Scientist: The target is a DUF4878 domain-containing protein from Planctomycetia.

Target sequence: MMRITVLCLLTAFLFGCGDKKSELPDMGGDDGRAVAELVEEMSDATSNTKKLNKLFANGSKPPELSKLKGCMFYIVGKPTVSGTSAEAKVKIDKGAQSSEKDWTFEKVGDKWKIKTAPL

Starting minibinder sequence: QSRLEREAINFAAEITVLAKTASKEEIYARMREFLRELKENYSSEEFREIALLTLSYLERLAEASGLDVKAIAERLALYLASKAREPESQ

Predicted starting complex, target first:
């Protein structure tokens, strides 16, 4: 009874007046989206050195994997893009702790890379 | 179509239940895992449709609750925004 009722209530609740598919946050065009994607991919790179190195610009040193273990990253707000440079505020969650840091990015050719990613 | 809606409702329902019982880290890990599974079983267009419907359902629930479901919906929206080249076709 309750399991069907919960699904029915969820369905009725979600079909309210003015129903639209969700709009995604504005990331500032292709450049902003690429920066945001780098931040999200850091969450998938925390145990893979090859993937981690691929996200960083040449000459930039990624954090050690030991410091990335258990971290989740996501962008806060829209990246600030200026030509071939960008900044974004990144929320870093590790267990019960959370912090925000400013990350910098650079565009090399047609690809964005992380320049600095303080933890 | 209705199959895609069913997937989205089931996913949103699972996230809603997890929001009551699991840590934030566990919920985000499950969300990424589920999205990965969807990408394996559906075309890119179908995956995107399911994910956007899920987001819509979570956002409406977040408006009602204002708690962990809202944070989860925001995280999903950021994930999808980072992956989108074209937000939608008509």
């Amino acid at each position: 009874m309750m399991r069907i009722t919960v699904l029915c209530l969820l369905t009725a609740f979600l079909f309210g007046c003015g129903d639209k598919k969700s709009e995604l946050p504005d990331m500032g065009g292709d450049d902003g989206r690429a920066v945001a994607e780098l931040v999200e991919e850091m969450s998938d790179a925390t145990s893979n050195t090859k993937k981690l190195n691929k996200l960083f610009a040449n000459g930039s040193k990624p954090p050690e994997l030991s410091k990335l273990k258990g971290c989740m990253f996501y962008i806060v707000g829209k990246p600030t893009v200026s030509g071939t440079s960008a900044e974004a505020k990144v929320k870093i969650d590790k267990g019960a702790q959370s912090s925000e840091k400013d990350w910098t990015f650079e565009k090399v050719g047609d690809k964005w890379k992380i320049k600095t990613a303080p933890l | 179509q209705s199959r895609l809606e069913r997937e989205a409702i089931n996913f949103a329902a699972e996230i809603t239940v997890l929001a009551k019982t699991a840590s934030k880290e566990e919920i985000y890990a499950r969300m990424r895992e589920f999205l990965r599974e969807l990408k394996e079983n559906y075309s890119s267009e179908e995956f995107r449709e399911i994910a956007l419907l899920t987001l819509s359902y979570l956002e409406r629930l977040a408006e009602a609750s204002g708690l962990d479901v809202k944070a989860i919906a925001e995280r999903l929206a950021l994930y999808l925004a980072s992956k989108a080249r074209e937000p939608e076709s008509q």

Colleague: All structures and outcomes here are computed predictions, unverified by measurement.

Scientist: What does the swap A77L, in the binder's helix 4, do?

Colleague: Ala77 has no assignable contacts, because the starting design has no reliable placement on the target. The swap is predicted to impair binding. The leucine variant cannot be placed either, so contacts offer no explanation, and alanine stays.

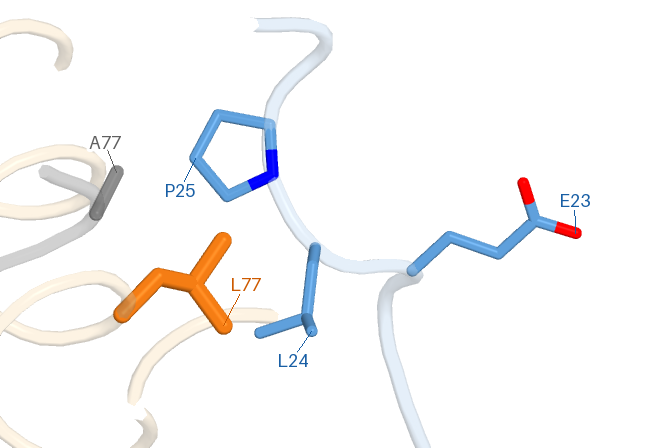
A77L near target Glu23, Leu24 and Pro25, with the old side chain gray, the new one orange and target residues blue. Here and below, any dashes link polar atoms that lie close in one sampled model; the text counts only contacts that most of the models share.

Scientist: What about R60F in helix 3, with R75E and Y79F in helix 4?

Colleague: The partners of these residues are equally uncertain. Predicted binding is reduced, and the placement remains unresolved. No single swap can be blamed, and the starting design stands.

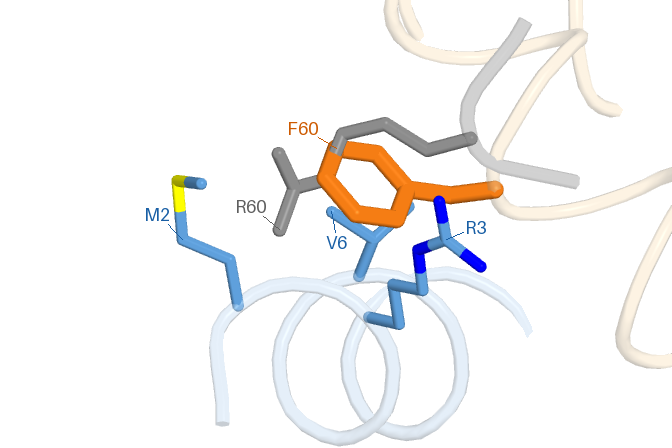
R60F near target Met2, Arg3 and Val6, with the old binder overlaid on the new pose.

Scientist: And Y57F, in helix 3?

Colleague: Tyr57 also has no dependable contacts. This swap is predicted to be advantageous, giving the best design so far. The binder now has a defined placement, although Phe57 makes no consistent target contact. Losing the hydroxyl may suit nonpolar surroundings, but that is an inference.

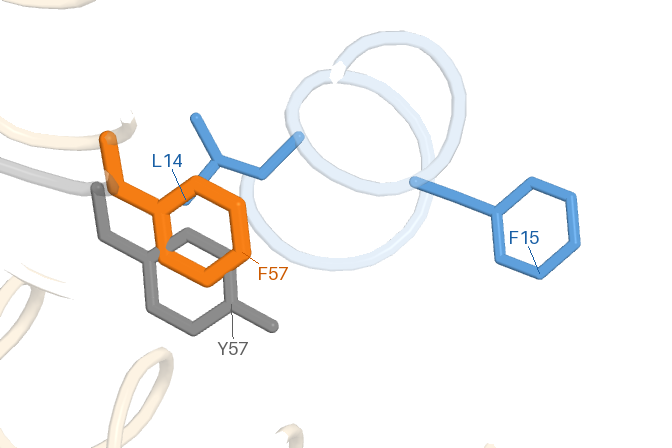
Y57F near target Leu14 and Phe15.

Scientist: Building on that, how does the neighbouring S56D fare?

Colleague: Ser56 forms a backbone hydrogen bond with target Ser22. Aspartate is predicted to be very damaging, and the binder loses its defined placement. It may weaken the helix or put a charge where little water can reach it. Serine stays.

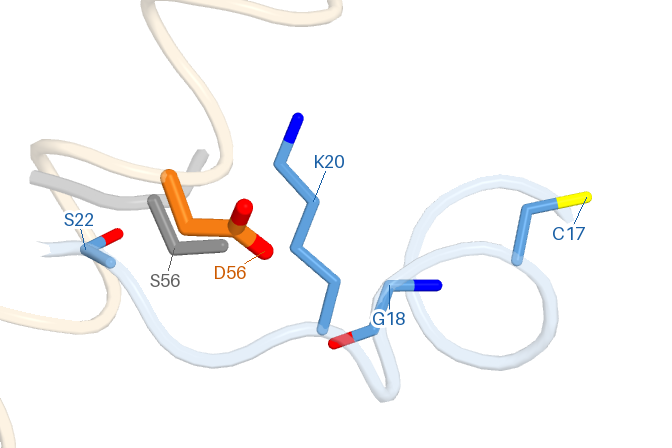
S56D near target Cys17, Gly18, Lys20 and Ser22.

Scientist: Suppose two arginines change, through R60E and R75Q?

Colleague: Arg60 only grazes target Phe13 and Cys17, while Arg75 forms a salt bridge with target Glu40 and rests against Tyr74. The variant is expected to be a much weaker binder and is dropped. It has no dependable docking position. Glutamine cannot preserve that salt bridge, a plausible cost, but the charge reversal at position 60 may also matter.

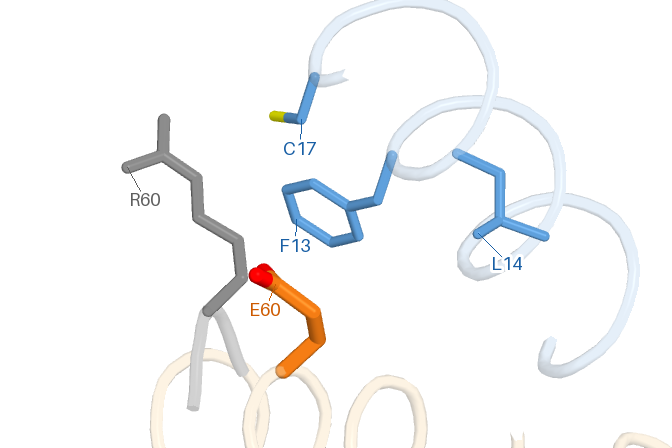
R60E near target Phe13, Leu14 and Cys17.

Scientist: What if K39R, in helix 2, accompanies S56D?

Colleague: Lys39 has no regular target partner, and Ser56 has its backbone bond to target Ser22. Predicted binding is sharply reduced, with no clear placement, so neither swap is kept. S56D does as much alone, so this step says little about K39R.

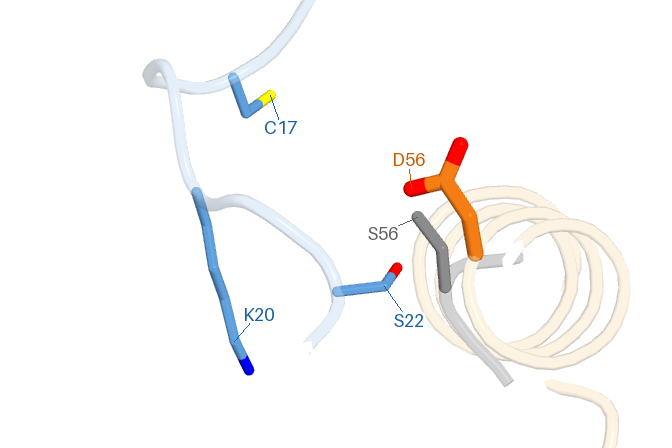
S56D near target Cys17, Lys20 and Ser22.

Scientist: How about A81K, in helix 4?

Colleague: Ala81 sits against target Met27. Lysine is predicted to impair binding greatly, leaving the arrangement of the complex uncertain. A long, charged side chain probably fits poorly in this close, nonpolar contact, so alanine remains.

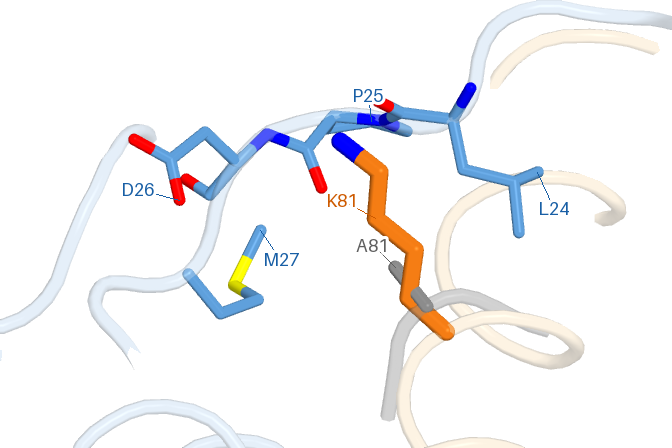
A81K near target Leu24, Pro25, Asp26 and Met27, with the variant overlaid on the earlier pose.

Scientist: And S56D, R60E and R75Q together?

Colleague: Ser56 bonds to target Ser22, Arg60 brushes Phe13 and Cys17, and Arg75 engages Glu40 and Tyr74. The combination is predicted to be highly damaging and is discarded. No reliable placement emerges, and nothing suggests that these swaps compensate for one another.

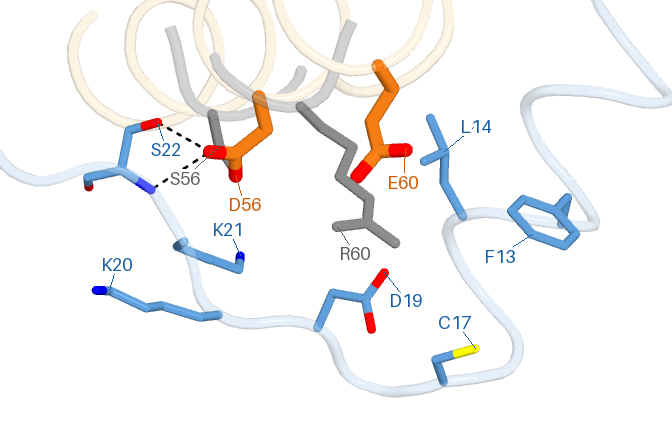
R60E and S56D near target Phe13, Leu14, Cys17 and Asp19 through Ser22.

Scientist: What happens with F57M and R75L?

Colleague: Phe57 lacks a consistent target partner, whereas Arg75 meets target Glu40 and Tyr74. This is expected to be a weaker binder, and its position is unresolved. Leucine cannot pair with glutamate's charge, though losing the ring at position 57 could contribute too. The best design so far still carries only Y57F.

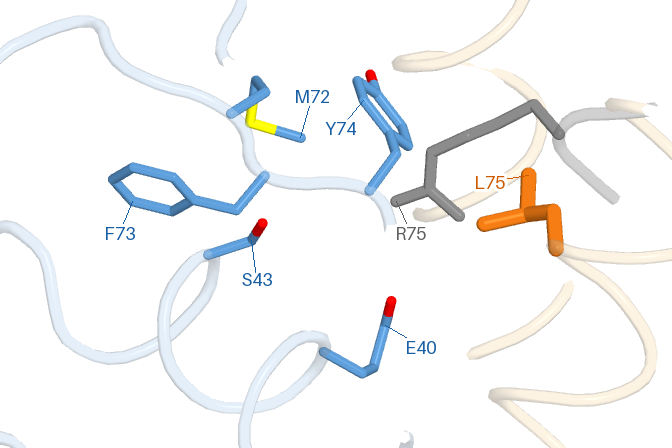
R75L near target Glu40, Ser43, Met72, Phe73 and Tyr74.

Scientist: What does reversing a charge in helix 3, with E59R, do?

Colleague: Glu59 makes only glancing contact with target Ser22. Predicted binding is improved, and the swap is carried forward. Arg59 hydrogen-bonds to the backbone of target Lys21 and Glu23 and lies against Lys21. Binder Leu52 also gains contact with target Ser22, and binder Ala81 with Pro25. Arginine can donate hydrogen bonds to backbone carbonyls, as glutamate cannot, which probably helps hold this target loop.

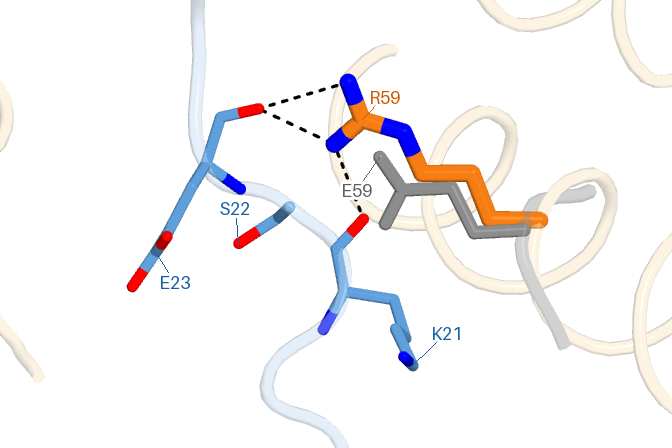
E59R near target Lys21, Ser22 and Glu23.

Scientist: On that design, what about A81F?

Colleague: Ala81 now nestles against target Pro25. Phenylalanine is predicted to be severely damaging and is not kept; the binder can no longer be placed reliably. Since both a charged and a nonpolar large residue fare badly here, limited space is the likely explanation.

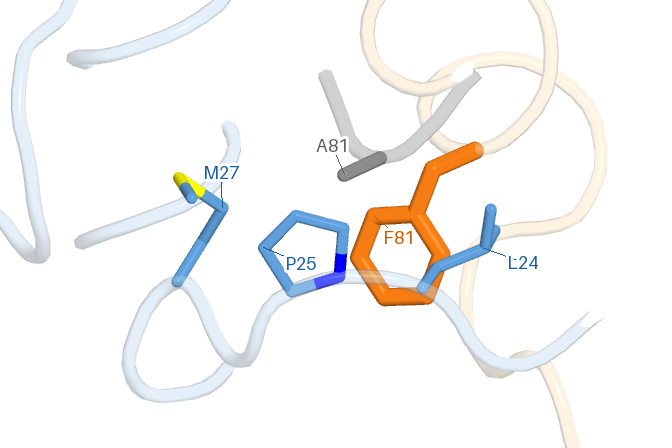
A81F near target Leu24, Pro25 and Met27, with the variant overlaid on the earlier pose.

Scientist: What if the reversions F57Y and R59E come with K83N, in helix 4?

Colleague: Phe57 now touches target Leu14, Arg59 holds the backbone of Lys21 and Glu23, and Lys83 forms salt bridges with target Glu37 and Glu41. Predicted binding is greatly reduced, with no settled placement, so all three are rejected. Undoing two favorable swaps and removing a complementary charge could each contribute.

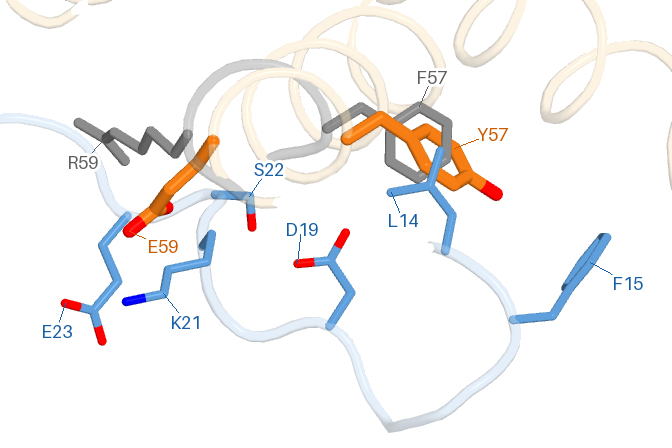
R59E and F57Y near target Leu14, Phe15 and Lys21 through Glu23, with the variant overlaid on the earlier pose.

Scientist: How does K39R fare with E86P, in the loop after helix 4?

Colleague: Lys39 still has no regular partner, and Glu86 just skims target Arg33. The pair is predicted to improve binding and joins the best design so far. Neither new residue touches the target consistently, so contacts do not explain the gain. Proline might stiffen the binder's tail, but neither swap is isolated.

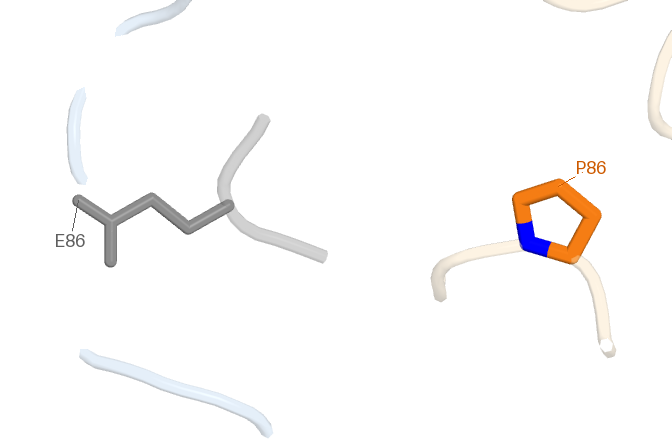
E86P, with the old binder overlaid on the new pose and no target residue near enough to draw.

Scientist: And K20I, R32S and L53M, in helices 1, 2 and 3?

Colleague: Lys20 and Leu53 have no persistent target contacts. Arg32 forms a salt bridge with target Asp44 and leans on Met72. A far weaker binder is expected, with no trustworthy placement, and the variant is set aside. Short, neutral serine probably forfeits arginine's interactions, although the other swaps could disturb the fold.

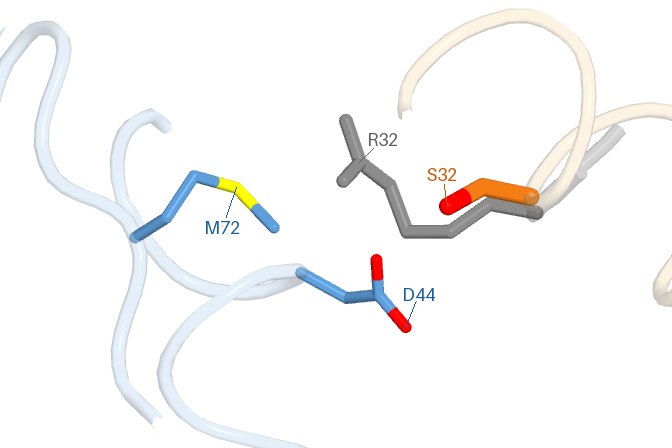
R32S near target Asp44 and Met72, with the variant overlaid on the earlier pose.

Scientist: What about E25Q and L35A in helix 2, together with K83R?

Colleague: Glu25 lightly brushes target Gly95, Leu35 has no consistent target contact, and Lys83 now pairs only with Glu37. This step is predicted to be strongly advantageous, and all three swaps are kept.

The binder shifts on the target. Gln25 rests on target Met72, Ala35 still lacks a partner, and Arg83 lies against Glu37 while forming salt bridges with Glu37, Glu40 and Glu41. Binder Tyr28 gains contact with Met72, binder Arg32 trades Met72 for Glu40, and binder Arg36 gains a salt bridge with Glu41. Meanwhile, binder Leu55 and Ser56 lose their packing against target Ser22 and Lys21, respectively.

Arginine's broad charged group probably suits the clustered glutamates, and the smaller Ala35 may allow the shift, but the credit cannot be divided.

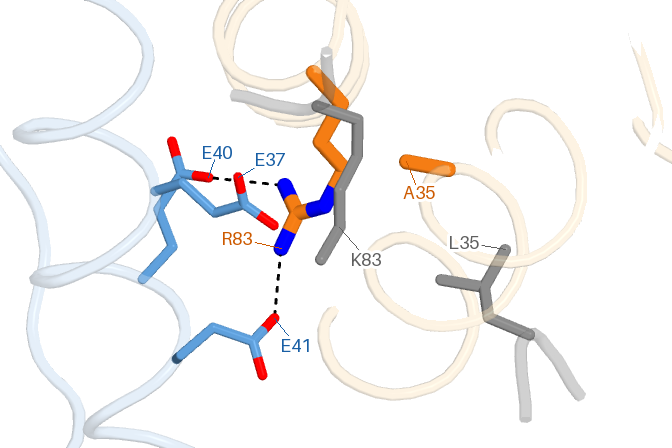
K83R and L35A with target Glu37, Glu40 and Glu41.

Scientist: What does R36K, in helix 2, do?

Colleague: Arg36 forms salt bridges with target Glu41 and Asp44. Lysine is predicted to impair binding substantially, so arginine stays. Lys36 keeps both bridges, and binder Leu80 gains contact with target Leu24, but the new lysine sits close to target Lys51. Repulsion, along with the loss of arginine's wider hydrogen bonding, may explain the drop.

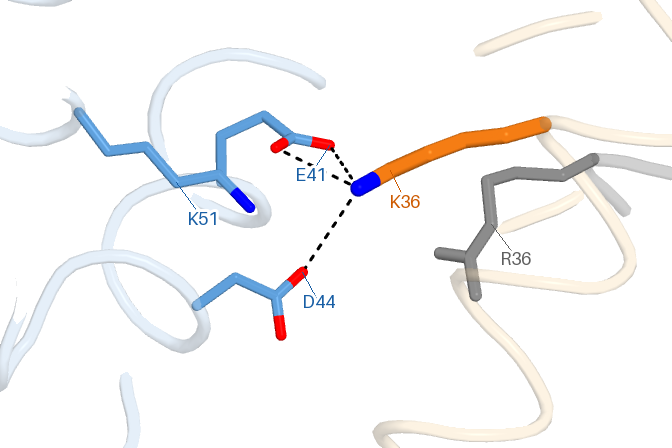
R36K near target Glu41, Asp44 and Lys51.

Scientist: Which design comes out best overall?

Colleague: The one carrying E25Q, L35A, K39R, Y57F, E59R, K83R and E86P. It is expected to be a much stronger binder than the start, and its interface is modelled with confidence.

Final sequence: QSRLEREAINFAAEITVLAKTASKQEIYARMREFARELRENYSSEEFREIALLTLSFLRRLAEASGLDVKAIAERLALYLASRARPPESQ

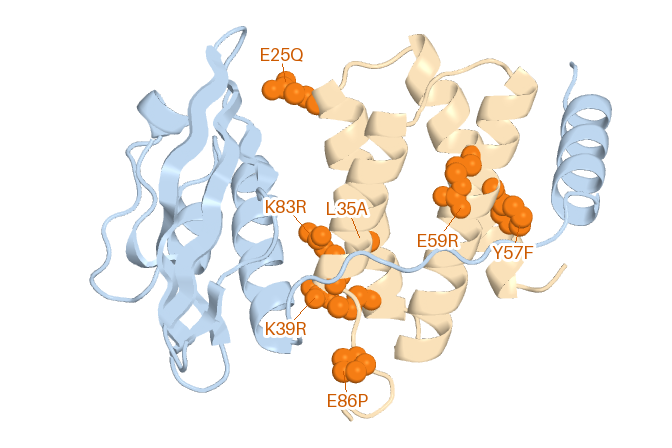
The whole final complex, with the target pale blue, the binder pale orange and side chains that differ from the start as orange spheres.

Scientist: So what does this target want from a binder?

Colleague: The predictions favor arginines facing its acidic helix. In the final complex, binder Arg32 pairs with target Asp44, Arg36 with Glu41 and Asp44, Arg39 with Glu37, and Arg83 with Glu37, Glu40 and Glu41. Only at position 36 is the preference over lysine isolated. Target Glu40 also takes a hydrogen bond from binder Ser82 and contact from Tyr79.

Around those charges, they favor close packing. Binder Gln25, Tyr28 and Arg75 cover target Met72 and Tyr74, while binder Arg60, Leu61 and Ala64 meet target Phe13 and Leu14. Nonpolar binder residues Ala51, Leu52, Ala77, Leu78 and Ala81 line the target loop from Ser22 to Met27. In the binder's tail, Ala84 makes a backbone hydrogen bond with target Arg33, and Pro86 touches Asp30. Binder Phe57 and Arg59 each improve predicted binding when introduced, though neither is among the final contacts.

The predictions argue against bulk at binder positions 77 and 81, aspartate at 56 and lysine at 36. They also favor keeping Arg32 and Arg75, though that evidence comes only from combined swaps.